The target is the Bacteriophage T5 Orf172 DNA-binding domain-containing protein from Candida, possibly a single domain of it.

Target sequence: MPSKYQCNGITTKGARCRMKCDTPDGYCKYHHTQQPKPKPKPKPKPNQPNNNTGYIYMYTMSNFLNPPKDWNFKVKNLPGASKRDQWVDFNSKKSPYILVKIGMTTQTPRTRIRQWQEKCHHDLTNVGPPNRHLIKKKEHGWLKLFMCLTIQDPEYARWRNEGFYCRNLKLVELTIHRELHGRYGKGDVYCVGCLQENARDRKGDNSSLFGSSYNVHVEWFLIPKRDIDLVYRLIDTTCVHLG

Starting minibinder sequence: SDEDEEYEADQRRLRALSRQFAREALPRVRRYLRWKKSGRVSPAQKRELEREFNALRRRHKRRLRRGLSPSTARERIELLDAFLKEFFKALRKL

Nothing here was measured: every structure and outcome came from computational prediction.

The first mutant combined S71N, R74F and R76E, all in the binder's third helix, and its predicted binding was much weaker. Ser71 had hydrogen-bonded to target Asn161, Arg74 had formed a salt bridge with target Glu162 while lying against Arg110, and Arg76 had hydrogen-bonded to the target backbone at Cys148 and Leu149. Phenylalanine cannot form a salt bridge, and glutamate cannot donate to backbone carbonyls. These losses may have added up, but the mutant could not be placed reliably, and the starting design remained the running best.

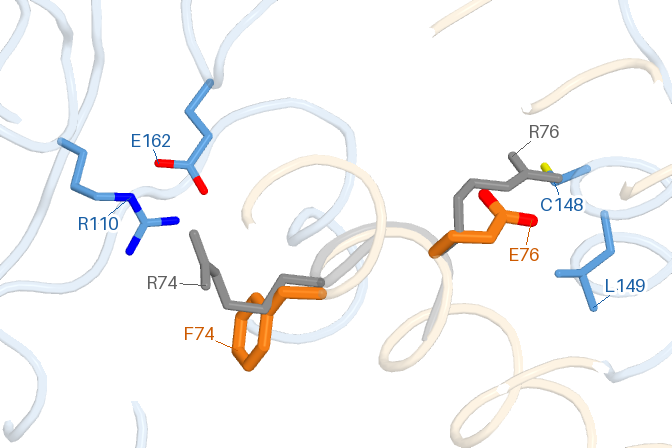
R76E and R74F laid onto the earlier pose near target Arg110, Cys148, Leu149 and Glu162, with old side chains gray, new ones orange and target residues blue. These views use one predicted model apiece and draw its polar contacts as dashes; the discussion ignores those that don't recur across predictions.

Y7F and V29I, in the first helix, left predicted binding about the same and were not kept. Phe7 still rested against target Arg160 but lacked the tyrosine's hydrogen bond to the Trp159 backbone, suggesting that this bond was dispensable. Ile29 touched target Trp142 and Phe146 just as valine had, although binder Leu33 lost contact with Trp142.

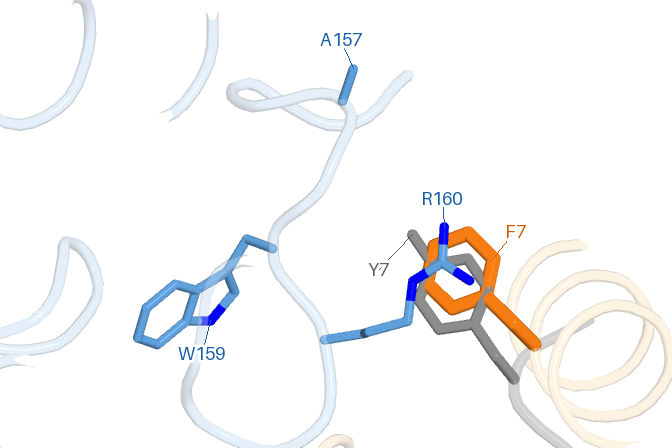
Y7F beside target Ala157, Trp159 and Arg160.

A mutant carrying Y7W, R19L and F87K underperformed badly in silico and was discarded. Binder Arg19 had leaned on target Gln152, and Phe87 on Trp142. Putting a charge in place of that aromatic contact may have been costly, as may the larger ring at position 7, but no dependable pose emerged to tell.

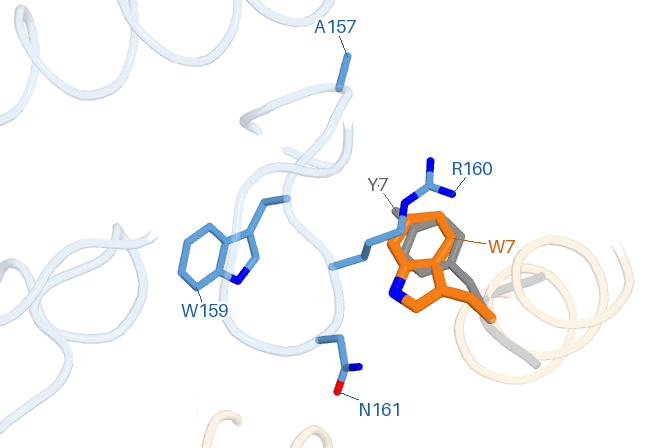
Y7W laid onto the earlier pose, near target Ala157, Trp159, Arg160 and Asn161.

Y7A, F83Y and L84R were together computed to be unfavorable and were dropped. Alanine removed the ring that had met target Arg160. Tyrosine added a hydroxyl where binder Phe83 had nestled among Trp142, Leu145, Phe146 and Leu149, the hydrophobic face of a target helix. Leu84 had made no consistent contact with the target. The mutant's placement was uncertain, leaving the cause open.

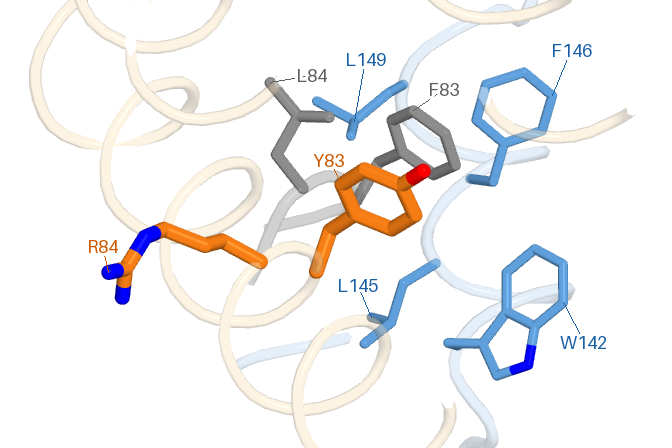
F83Y and L84R with target Trp142, Leu145, Phe146 and Leu149.

With Y7H, E86R and F87M, predicted binding was stronger, and this mutant became the running best. His7 stayed against target Arg160 without the hydrogen bond to Trp159. In the third helix, Arg86 kept the glutamate's contacts with target Trp142 and Leu145, and Met87 took over against Trp142. Arginine and methionine both sit well against aromatic rings, but the contacts changed too little to explain the gain.

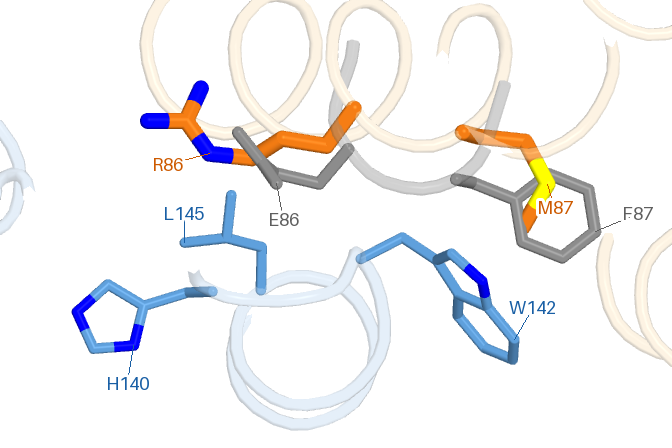
E86R and F87M near target His140, Trp142 and Leu145.

S71D, L79K and F83H sharply weakened predicted binding and were rejected. Binder Leu79 had touched target Leu145, Cys148 and Leu149, next to Phe83, so two hydrophobic contacts were handed to polar side chains. Aspartate also brought a negative charge to a position beside target Glu162. Either effect could have mattered, though the model settled on no clear arrangement.

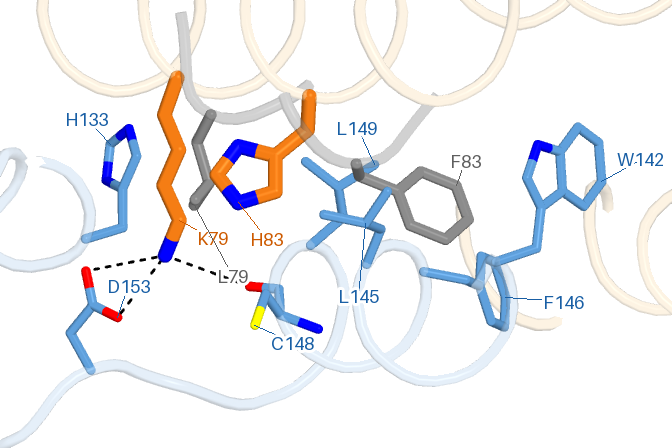
F83H and L79K with target Trp142, Leu145, Phe146, Cys148 and Leu149.

The pair D10E and S18N, in the first helix, outperformed the running best in silico and replaced it. Position 10 had no lasting hold on the target before or after. Ser18 had hydrogen-bonded to the target's Leu149 backbone and touched Thr150, whereas the larger Asn18 lay against both residues without that bond. Binder Glu3 also gained a salt bridge to target Arg160. Closer packing or the new ion pair may have helped, but neither change was tested alone.

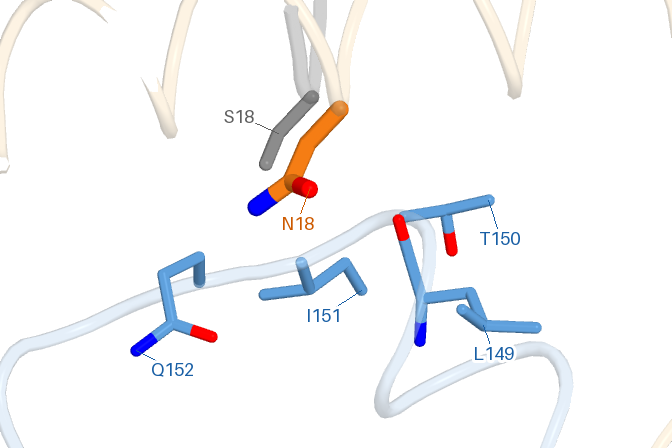
S18N beside target Leu149, Thr150, Ile151 and Gln152.

R15V with E75L was computed to be strongly unfavorable and was not retained. Val15 settled against target Gln152, which the arginine had only grazed. Leu75 kept the contact with target Pro130 but lost the glutamate's hydrogen bond to Trp159. Removing a like charge near target Glu162 might have seemed attractive, yet the result suggested that the hydrogen bond could be worth more.

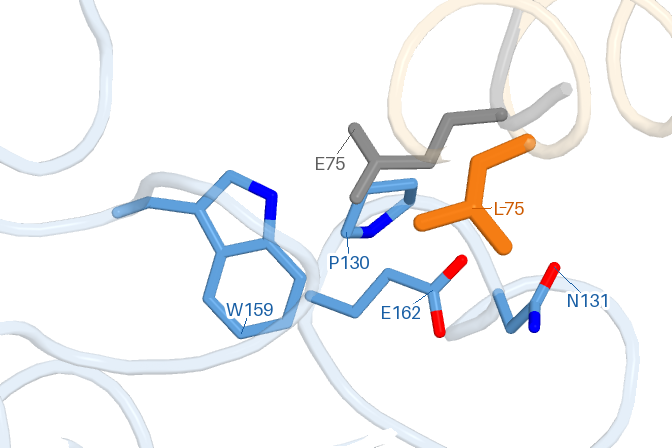
E75L among target Pro130, Asn131, Trp159 and Glu162.

Predicted binding was far weaker for E78T and F83L, which were set aside. Thr78 gave up only a faint contact with target Asn131. Leu83 reached the same hydrophobic target residues as phenylalanine, but binder Asn18 and Phe21 no longer packed against Leu149, and the Glu3 salt bridge disappeared. New contacts, including a salt bridge from binder Arg15 to target Glu155, did not compensate. Leucine may have filled the space less well than a flat ring.

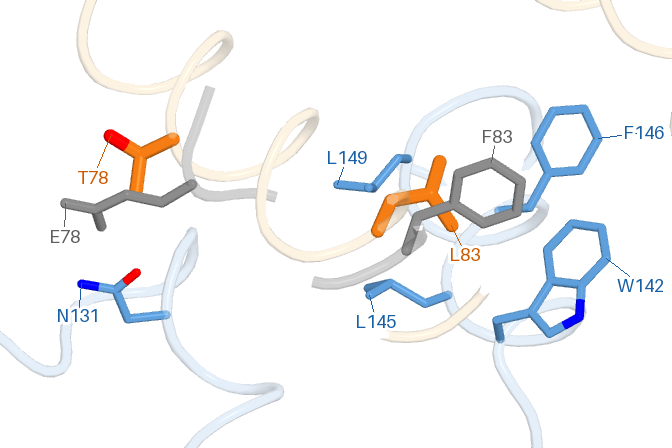
F83L and E78T with target Asn131, Trp142, Leu145, Phe146 and Leu149.

The mutant with L33E, R74Q and F83W underperformed by a wide margin in silico and was abandoned. It put a charge where binder Leu33 had covered target Trp142, removed the charge that paired with target Glu162, and enlarged the ring at position 83. Each was a plausible liability, and without a trustworthy pose they could not be separated.

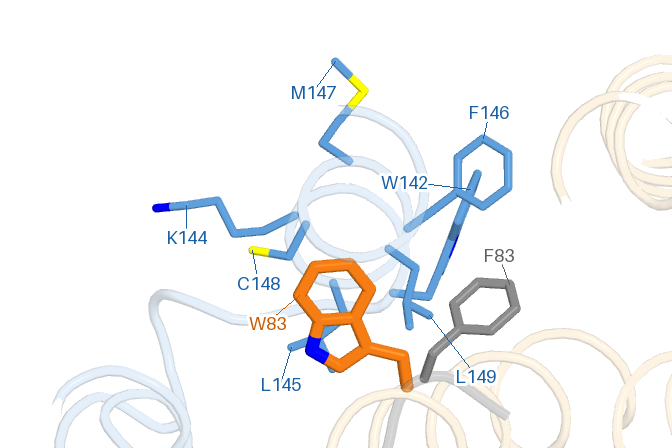
F83W laid onto the earlier pose, near target Trp142, Leu145, Phe146 and Leu149.

A22L and L80F were computed to be highly unfavorable and went no further. Binder Ala22 had sat against target Thr150, and Leu80 had touched Leu149 in the starting design. Both changes added bulk facing the target helix, so crowding was a reasonable guess, although the complex was too uncertain to confirm it.

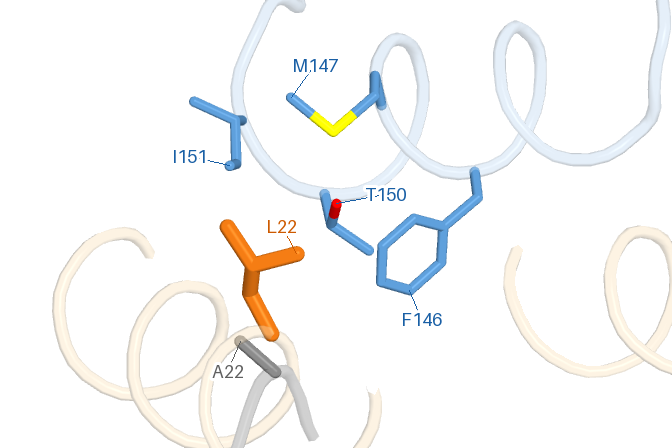
A22L beside target Phe146, Met147, Thr150 and Ile151.

For A22T, R76K and M87V, predicted binding was again much weaker, and the running best stood. Threonine enlarged the small residue facing target Thr150. Lysine kept the charge of Arg76 but lacked the guanidinium group that had bonded to the target backbone at Cys148 and Leu149. Valine offered less reach toward target Trp142 than methionine. No reliable pose showed which of these mattered.

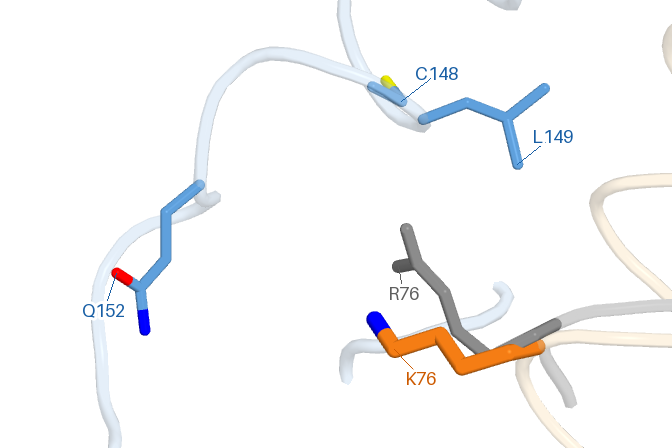
R76K near target Cys148, Leu149 and Gln152.

A25Y and L26K strengthened predicted binding and were carried forward in a new running best. Both original first-helix residues had touched target Phe146. Lys26 still did, plausibly through the hydrocarbon part of its side chain, while Tyr25 only brushed it. Binder Asn18 also lost its contact with Leu149, so the contacts offered no explanation for the improvement.

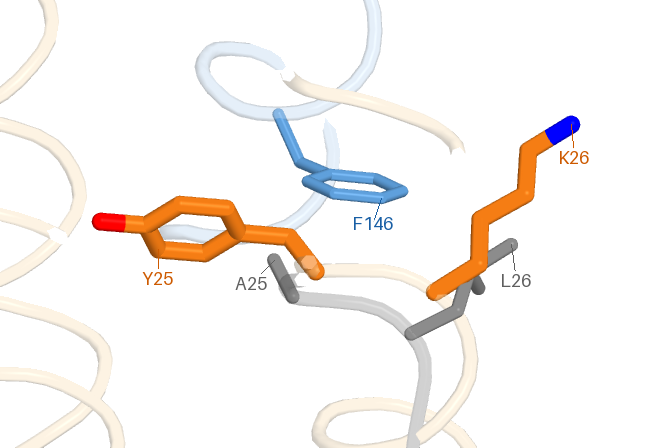
L26K and A25Y beside target Phe146.

Q20R and K37R in the first helix, with E48Q in the second, made no appreciable difference in silico and were not adopted. None of these binder positions engaged the target consistently with either side chain.

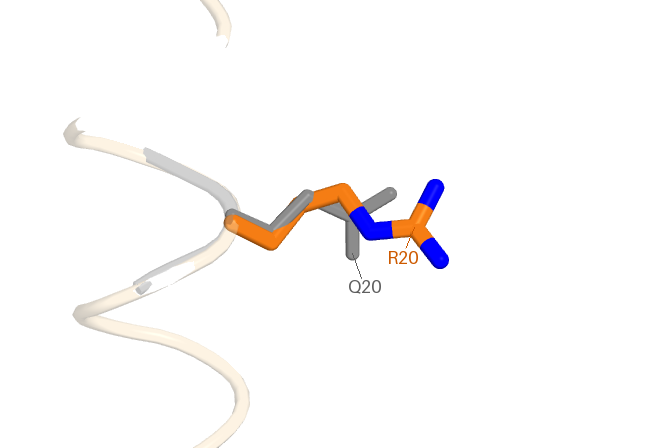
Q20R, with no target residue close enough to draw.

Q11R, S71A and R86A made predicted binding much weaker and were discarded. Arg11 made fuller contact with target Pro154, but Ala71 lost the hydrogen bond to target Asn161. By then, Arg86 in the running best hydrogen-bonded to the target's His140 backbone and lay along Gly141, Trp142 and Leu145, and alanine kept only the Trp142 contact. The lost polar anchors probably outweighed the gains, which included a salt bridge from binder Arg15 to target Asp153.

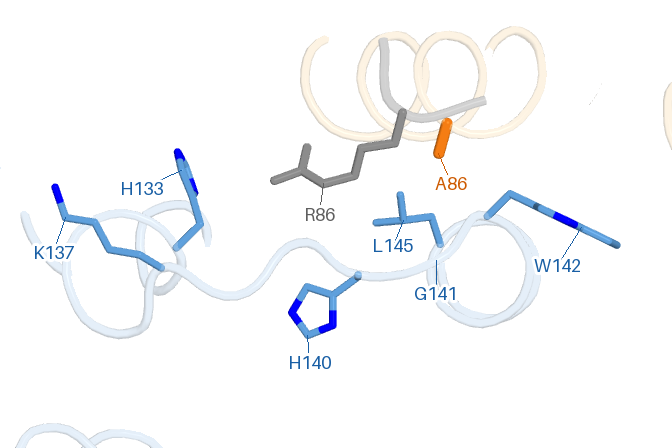
R86A near target His140, Gly141, Trp142 and Leu145.

Q20R, this time with Q45E in the second helix, was computed to be neutral and was left out. Neither position had a persistent target partner, so the added charges presumably had little to act on.

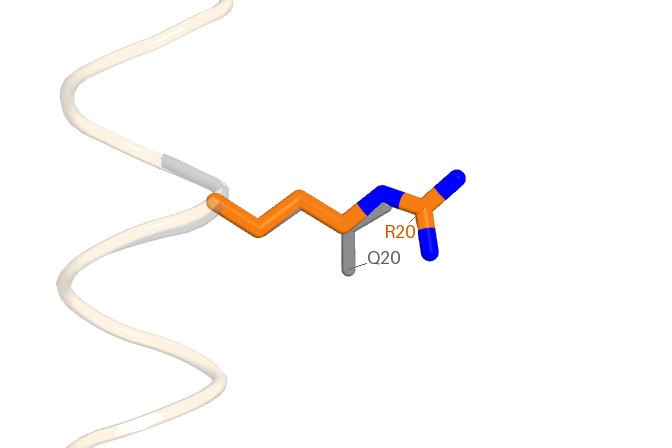
Q20R with the old binder laid onto the new pose and no target residue near enough to show.

L79I and R86K underperformed severely in silico, leaving the running best unchanged. Ile79 still touched target Leu149. Lys86 kept the contacts with target Gly141, Trp142 and Leu145, but exchanged the His140 backbone bond for a salt bridge to Glu139. That may have been a poor trade, or the branched isoleucine may have suited the helix less well. Conserving charge and hydrophobicity was evidently not enough.

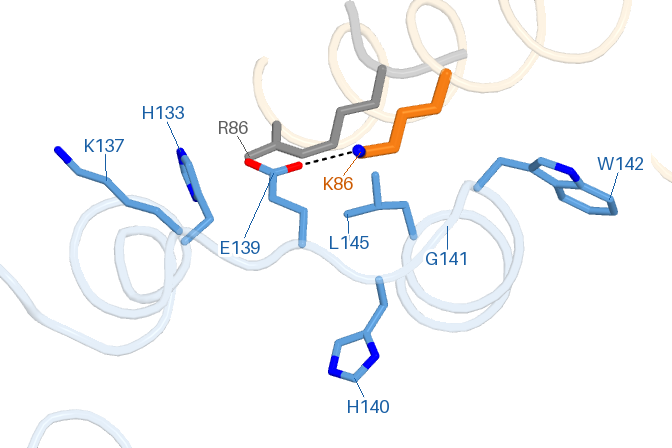
R86K near target Glu139, His140, Gly141, Trp142 and Leu145.

H7D with R74Q was computed to be very unfavorable and was rejected. The binder shifted, and Asp7 touched target Asn161 instead of Arg160. Gln74 lost both the salt bridge to target Glu162 and the contact with Arg110. Binder Glu8 replaced Asp4 as the partner of Arg160, while Glu3 and Arg15 let go of target Tyr165 and Gln152. The ring at position 7, the arginine at 74, or both had probably helped to hold the pose.

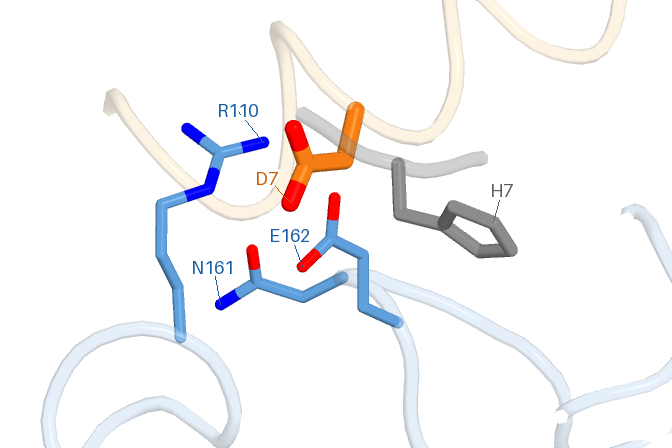
H7D with the old binder laid onto the new pose, near target Arg110, Asn161 and Glu162.

The best design overall carried Y7H, D10E, S18N, A25Y, L26K, E86R and F87M. Its predicted binding was far stronger than that of the starting design, and its interface was modelled with confidence.

Final sequence: SDEDEEHEAEQRRLRALNRQFAREYKPRVRRYLRWKKSGRVSPAQKRELEREFNALRRRHKRRLRRGLSPSTARERIELLDAFLKRMFKALRKL

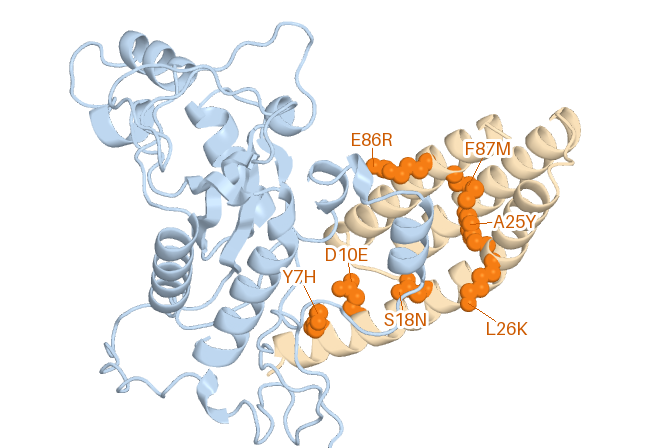
The whole final complex, with the target pale blue, the binder pale orange and the side chains that differ from the start as orange spheres.

Because changes always came in groups, the preferences at single positions are inferences. The predictions favor a close hydrophobic fit over the target helix bearing Trp142, Leu145, Phe146, Leu149 and Thr150. Binder Phe21, Val29, Tyr32, Leu33, Leu79, Phe83 and Met87 supplied it, with a small alanine at 22 and lysine accepted at 26. Every mutant that replaced Phe83 underperformed in silico.

Around that patch, the predictions favor specific polar anchors: binder Arg76 and Arg86 for the target backbone at Cys148 and His140, Asn18 for Thr150 and Ile151, Ser71 for Asn161, Arg74 for Glu162 and Glu75 for Trp159. Target Arg160 was served by binder Asp4 and a medium-sized ring at position 7, while Gln152 met binder Arg15 and Arg19. The changes to avoid appear to be extra bulk at 22, charges at 33, 79 or 87, and replacement of the anchoring arginines, even by lysine. Changes at binder positions 20, 37, 45 and 48, away from the interface, offered no predicted gain.